# Mutating a minibinder against a PASTA domain-containing protein

The target is a PASTA domain-containing protein from Actinobacteria bacterium BACL2 MAG-120920-bin34, and the binder is a 77-residue minibinder.

Target sequence: MTLTISDGPGDAIVPTGLLGKPLEEVRAALTAAGLRVSRTIAVDSEQEPGIVLKITPEPGSTVEAGTGVVLEIASGNISVPSLVGLNEIEARTILTQAGFLVKIVEAYDANQVIGSVLAQAPNAGEVKLIGSSVTITINKTQD

Starting binder sequence: SREARIEELKDELDIIEDSLKFLRMLIRMLEARLASGEAGGEERERIQKLIETFKRNHELWRRKYEAVYKELKRLQQ

Backbone model:
Amino acid sequence: MTLTISDGPGDAIVPTGLLGKPLEEVRAALTAAGLRVSRTIAVDSEQEPGIVLKITPEPGSTVEAGTGVVLEIASGNISVPSLVGLNEIEARTILTQAGFLVKIVEAYDANQVIGSVLAQAPNAGEVKLIGSSVTITINKTQD
Amino acid sequence: SREARIEELKDELDIIEDSLKFLRMLIRMLEARLASGEAGGEERERIQKLIETFKRNHELWRRKYEAVYKELKRLQQ
């Protein structure tokens, strides 16, 4: 049995302008366009969790109505950088660029460089959500 | 306890505020570098993307600040 498919253009167009939007906004737009989300894939990204990074088939494509669209979304998970031994400005810049808030606590260790990071929490390599805080302990002289 | 939660929120507001001040300083430094004309080509593009990222983070953290502040105000009523 051979199925006959209409020769006309596809029934739906994958909307443009959805990259960088929250998942729920993208899902609503796809549904309004006669499409559905068939799968979401979380990928590591500096963007806010749930932001749509990639749409497959590509925006602007013509497809059959009801076609399932695959979305890649920002997981919001980022690895905590290694900060011990860096100076405060370096450490804060690295954390800020990665998307972490910074909490400073002070301690004193005569055996370490003044102004350096003595300790951090969470440890380097731990995976945390973007916008989480990282505490760094800065070596400061006591009076 | 309610009092412990209030102190947590106050601490969080301090952390966010300090981080926003630092982020604004970073943005100003990068914008000044672009304005100086010293960066060109790929370096200029990298700086522009960094500024875009920092401004996006600034808006996210500003919204987080507002949410935490509203919760703190609610608990103090």

The site centres on a target helix bearing I89, R92, T93, T96 and Q97, which leads through G99 and F100 into a strand bearing L101, V102 and K103. Target loops containing E46 to E48 and I130 to S132 lie alongside. The binder meets this surface with its first and second helices. All structures and binding outcomes here come from computation, and none has been measured.

## 1. L23->R

With L23->R in helix 1, the starting design is expected to become a much weaker binder. The leucine rests against target T96, whereas the mutant has no reliable modelled pose. A long, charged side chain probably suits this position less well than a compact hydrophobic one.

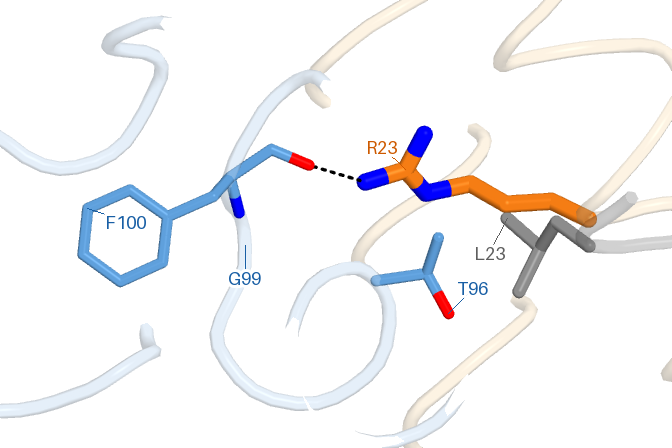
Binder mutation L23->R near target T96, G99 and F100, with the old side chain in gray, the new one in orange and target residues in blue. Here and below, any dashes link polar atoms that lie close in one sampled model; the description keeps to bonds found in a majority of the models.

## 2. F54->L

F54->L, in helix 2, is expected to give a stronger binder. Like the phenylalanine, the leucine lies against target T96 and Q97, so the contacts do not explain the gain, although a smaller hydrophobic group may fit more comfortably. This mutant becomes the best design so far.

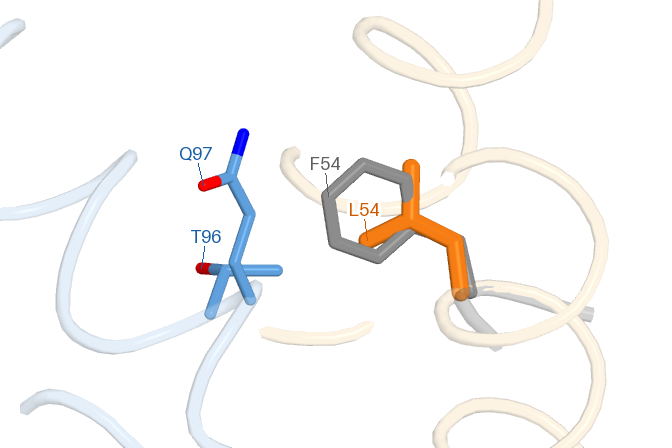
Binder mutation F54->L beside target T96 and Q97.

## 3. F22->E

The F22->E mutant is expected to be a far weaker binder and is set aside. In helix 1, F22 covers target R92, T93 and T96; with glutamate, the binder cannot be placed with confidence. Any attraction to R92 apparently fails to make up for losing the broad nonpolar ring.

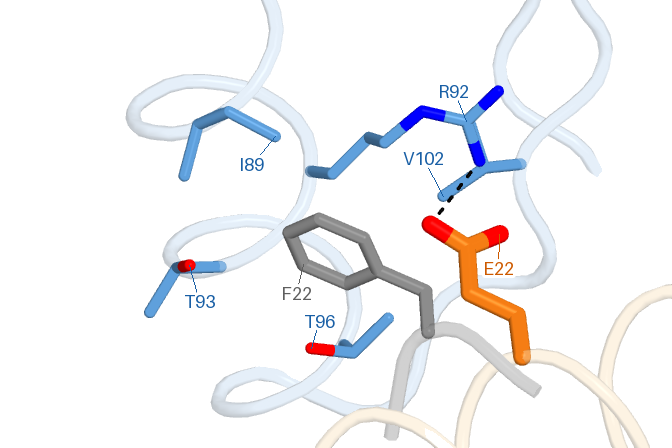
Binder mutation F22->E with target R92, T93 and T96.

## 4. S19->T

Introducing S19->T into helix 1 is expected to yield a much weaker binder. Threonine keeps serine's contact with target L101 and its hydrogen bond to the target V102 backbone. Elsewhere, however, binder L26 and L54 leave target T96, and binder W61 loses a hydrogen bond to the target G99 backbone. In this sequence, the added methyl group may shift how the helices sit.

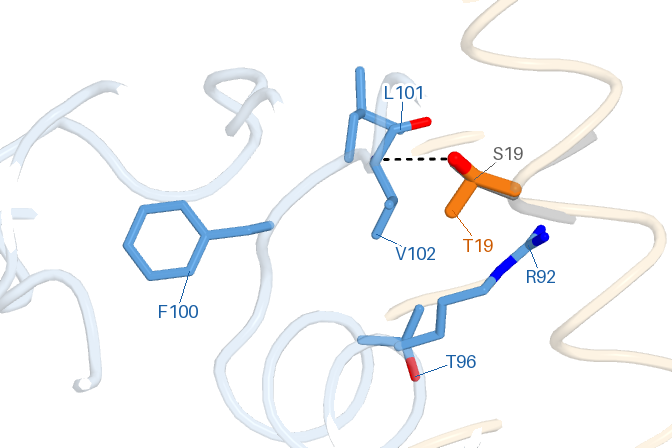
Binder mutation S19->T near target L101 and V102.

## 5. K21->M, L54->F and L60->R

Together, K21->M, L54->F and L60->R are expected to make a weaker binder. Position 21 has no lasting contact with the target in either form, and F54 touches the same target residues as L54. In helix 2, R60 keeps the contact with target I130 and forms a salt bridge to target E48, but binder W61 loses its bond to target G99. Undoing the earlier gain at position 54 probably contributes, and L54 is retained.

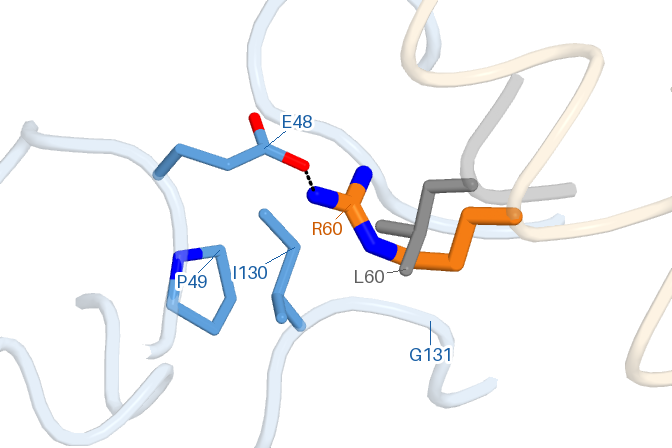
Binder mutation L60->R with target E48, I130 and G131.

## 6. R56->H, L60->F and R63->V

A far weaker binder is expected from R56->H, L60->F and R63->V, all in helix 2. Beforehand, R56 grazes target Q47, L60 contacts target E48 and I130, and R63 pairs with E48. The mutant has no dependable pose. Removing positive charge beside an acidic loop is a plausible cause, but the mutations cannot be separated.

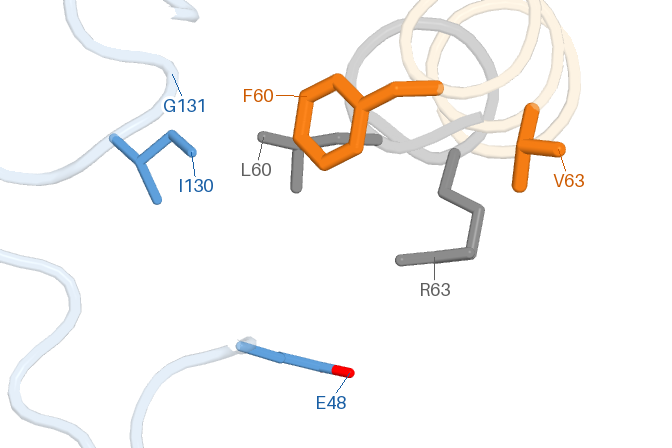
Binder mutations L60->F and R63->V near target E48, I130 and G131.

## 7. L23->R

Applied to the design carrying L54, L23->R is again expected to be a much weaker binder. This time a pose is obtained, with arginine still against target T96. However, binder L54 loses target Q97, and binder N57 loses its hydrogen bonds to the backbone of target T96 and Q97. Accommodating the arginine seems to disturb helix 2.

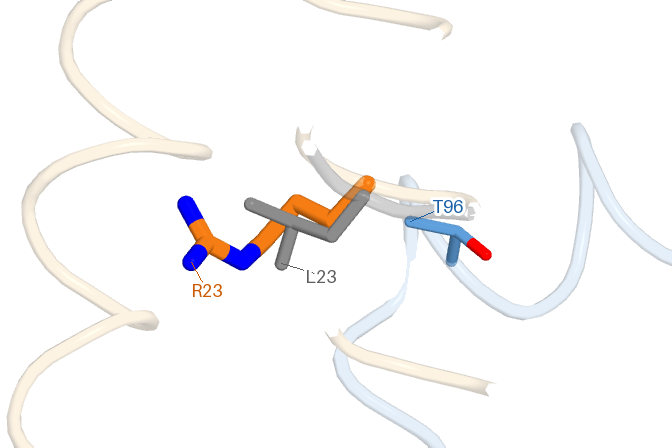
Binder mutation L23->R beside target T96.

## 8. I15->W

I15->W, in helix 1, is expected to produce a much weaker binder. Tryptophan extends the isoleucine's contact with target K103 to target I104, and binder E12 gains a salt bridge to K103. Meanwhile, binder S19 and K64 both lose contact with target L101. The bulky ring may gain peripheral contacts at the expense of more central ones.

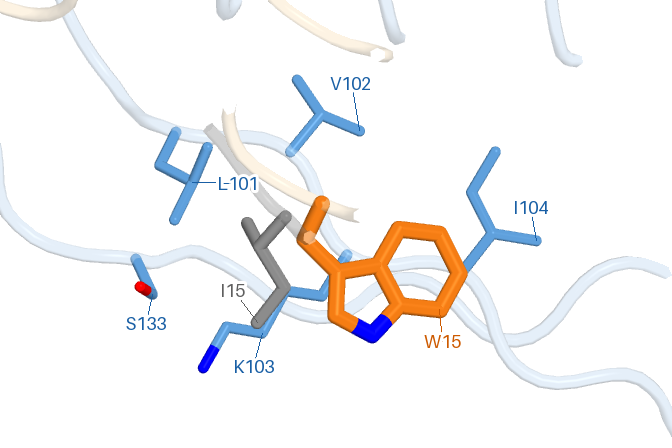
Binder mutation I15->W with target L101, K103 and I104.

## 9. L23->Y

The L23->Y mutant is also expected to be a far weaker binder. Where leucine meets target T96, tyrosine leaves the complex without a trustworthy pose. Taken with the arginine mutants, this suggests that larger side chains with polar tips fit poorly here, whether charged or not. L23 stays.

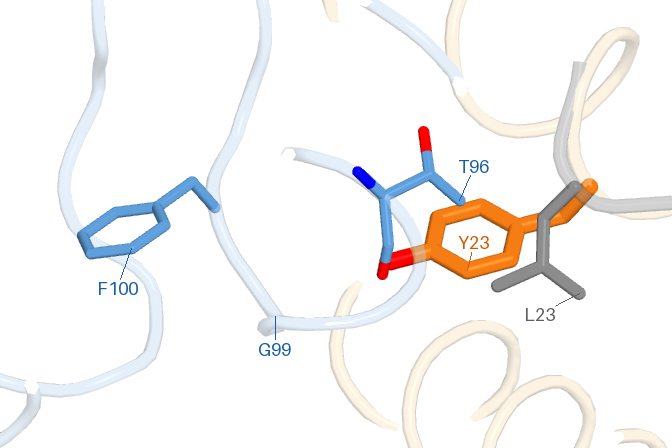
Binder mutation L23->Y near target T96, G99 and F100.

## 10. S19->T, L60->R and W61->F

Combining S19->T, L60->R and W61->F is expected to give a stronger binder, and this mutant becomes the best design so far. T19 preserves the contacts with target L101 and V102, while R60 forms a salt bridge to target E48 and stays against target I130. In helix 2, F61 still covers target G99, F100 and L101, but lacks the tryptophan's T96 contact and its bond to G99. Binder F22, L26 and L54 also leave target T96, and binder T53 reaches target Q97.

T19 and R60 each appeared earlier in mutants predicted to be weaker, both of which retained W61. The smaller ring may permit a seating that suits them, but W61->F is not tested alone, so the credit belongs to the combination.

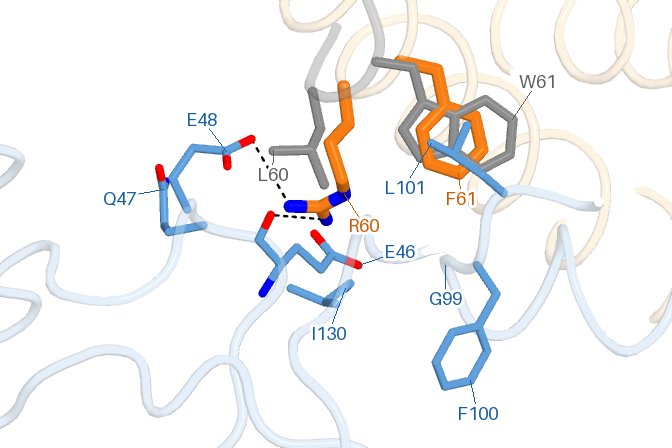
Binder mutations W61->F and L60->R with target E48, G99, F100, L101 and I130.

## 11. F22->L, L26->I and N57->D

With F22->L, L26->I and N57->D, the design is expected to be a much weaker binder. Beforehand, F22 lies against target R92 and T93, L26 against T93, and N57 bonds to the backbone of target T96 and Q97. The mutant's pose is uncertain. Aspartate cannot donate hydrogen bonds as asparagine does, which may matter, as may the reshaped hydrophobic face of helix 1.

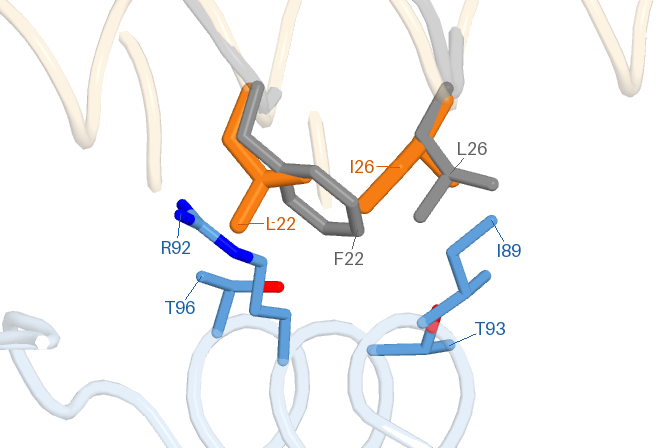
Binder mutations F22->L and L26->I, laid onto the earlier design's pose, near target R92, T93 and T96.

## 12. I15->W, I16->S and T53->L

The mutant bearing I15->W, I16->S and T53->L is expected to be a weaker binder. W15 again reaches target K103 and I104, while S16 only brushes target L101, which the isoleucine covered. Position 53 keeps its contact with target Q97, and binder F61 gains target G131. The bulk at position 15 and the reduced cover of L101 are both plausible costs.

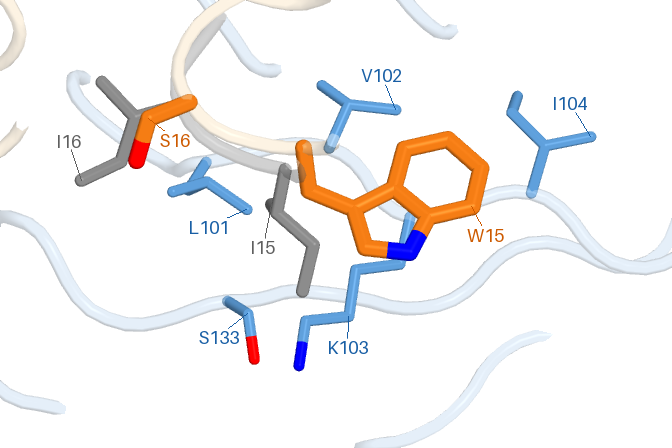
Binder mutations I15->W and I16->S with target L101, K103 and I104.

## 13. L54->I, R60->N and K64->E

L54->I, R60->N and K64->E, all in helix 2, are expected to make a far weaker binder. I54 still meets target Q97, and N60 exchanges the salt bridge to target E48 for a hydrogen bond while losing target I130. K64 lay along target L101 and bonded to the target G131 backbone, but E64 scarcely reaches either. Although binder I15 gains L101, losing the lysine's reach and hydrogen-bond donor may be costly.

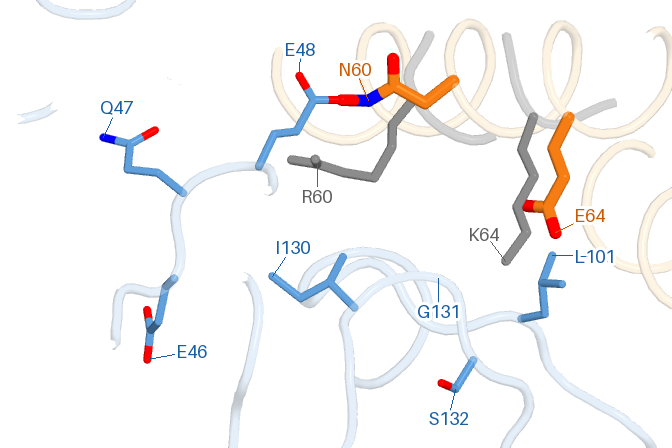
Binder mutations R60->N and K64->E with target E48, L101, I130 and G131.

## 14. F22->Y, R63->M and K64->R

A weaker binder is expected from F22->Y, R63->M and K64->R. Y22 stays against target R92 and hydrogen-bonds to target T93 and the target I89 backbone. M63 gives up a marginal contact with target E48, and R64 keeps the bond to target G131 but loses target L101. The new polar contacts may not repay the lost nonpolar ones.

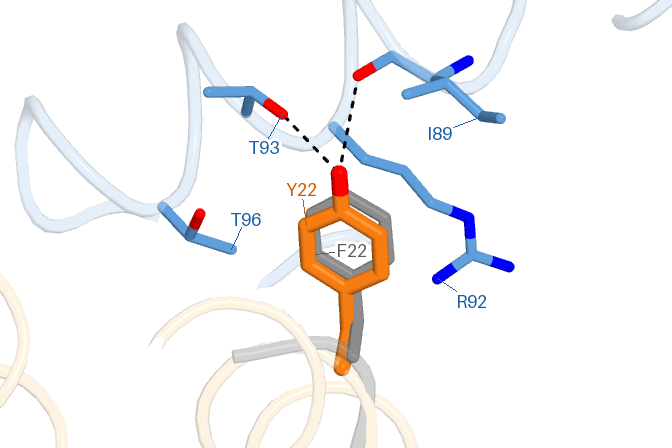
Binder mutation F22->Y with target I89, R92 and T93.

## 15. D18->Y, F22->L and R60->T

The combination of D18->Y, F22->L and R60->T is expected to be a much weaker binder. In helix 1, Y18 touches target R92 without the aspartate's salt bridge, and L22 contacts R92 and target T96 in place of T93. T60 hydrogen-bonds to target E48 but loses target I130.

Binder I15 and F61 gain target L101 and G131 respectively, yet binder T53 leaves target Q97, and binder T19 and K64 lose their bonds to the target backbone. These scattered changes suggest that the whole interface shifts.

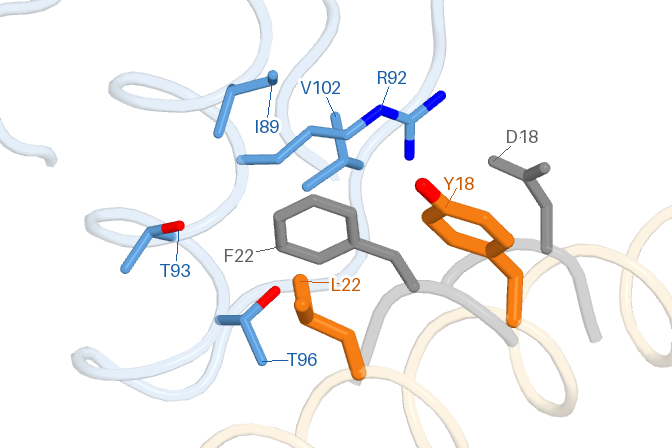
Binder mutations F22->L and D18->Y with target R92, T93 and T96.

## 16. R60->S

On its own, R60->S is expected to leave binding about the same. Serine hydrogen-bonds to target E48, without the arginine's salt bridge or its contact with target I130. Those interactions therefore seem dispensable here, which points to the accompanying mutations in mutants 13 and 15. The best design so far keeps R60.

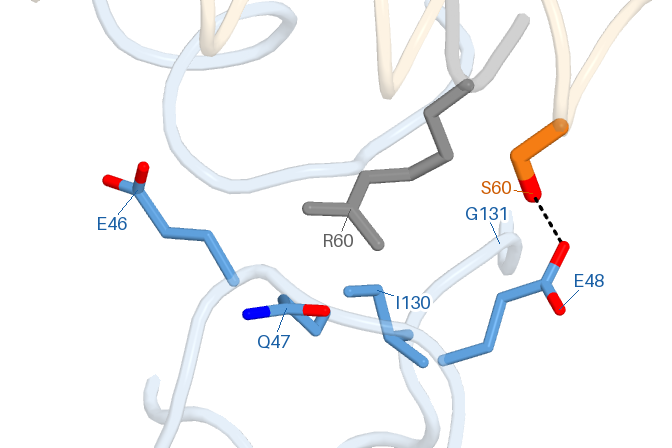
Binder mutation R60->S with target E48 and I130.

## 17. R56->E

The R56->E mutant is expected to be a comparable binder, and is not carried forward. R56 lies against target E46 and forms a salt bridge with it, whereas glutamate makes no persistent contact. This peripheral charge pair is probably well solvated and worth little.

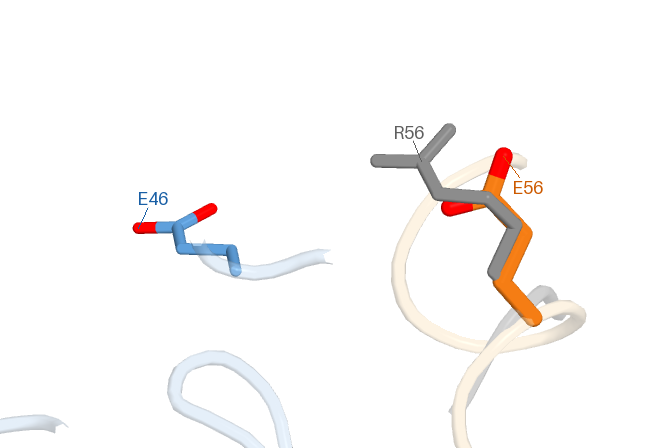
Binder mutation R56->E beside target E46.

## What the target wants from a binder

The best design overall is mutant 10, carrying S19->T, F54->L, L60->R and W61->F. It is expected to be a much stronger binder than the starting design, and its interface is modelled with confidence.

Final binder sequence: SREARIEELKDELDIIEDTLKFLRMLIRMLEARLASGEAGGEERERIQKLIETLKRNHERFRRKYEAVYKELKRLQQ

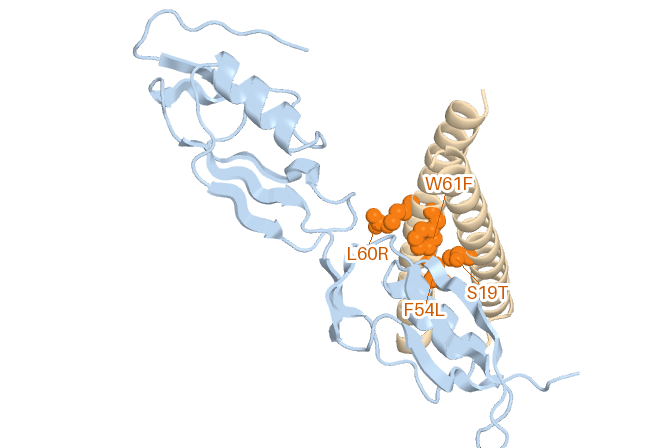
The whole final complex, with the target in pale blue, the binder in pale orange and side chains that differ from the start as orange spheres.

Along the target helix, the predictions favor hydrophobic side chains of well-matched size: binder F22 over R92 and T93, L23 against T96, and leucine in preference to phenylalanine at position 54, beside Q97. Around target L101, they favor binder I16, T19, F61 and K64, with T19 and F61 supported only as a set with R60.

The favored design also bonds to the target backbone through binder T19, N57 and K64, and pairs binder D18 with target R92. Mutants that replace D18, N57 or K64 are predicted to be weaker, though each carries other mutations. Facing target E46 and E48, binder positions 56 and 60 appear more tolerant, since either salt bridge can be removed individually with little predicted effect.

The substitutions to avoid, according to the predictions, are glutamate at binder position 22, arginine or tyrosine at 23, tryptophan at 15, and threonine at 19 as a lone change alongside W61.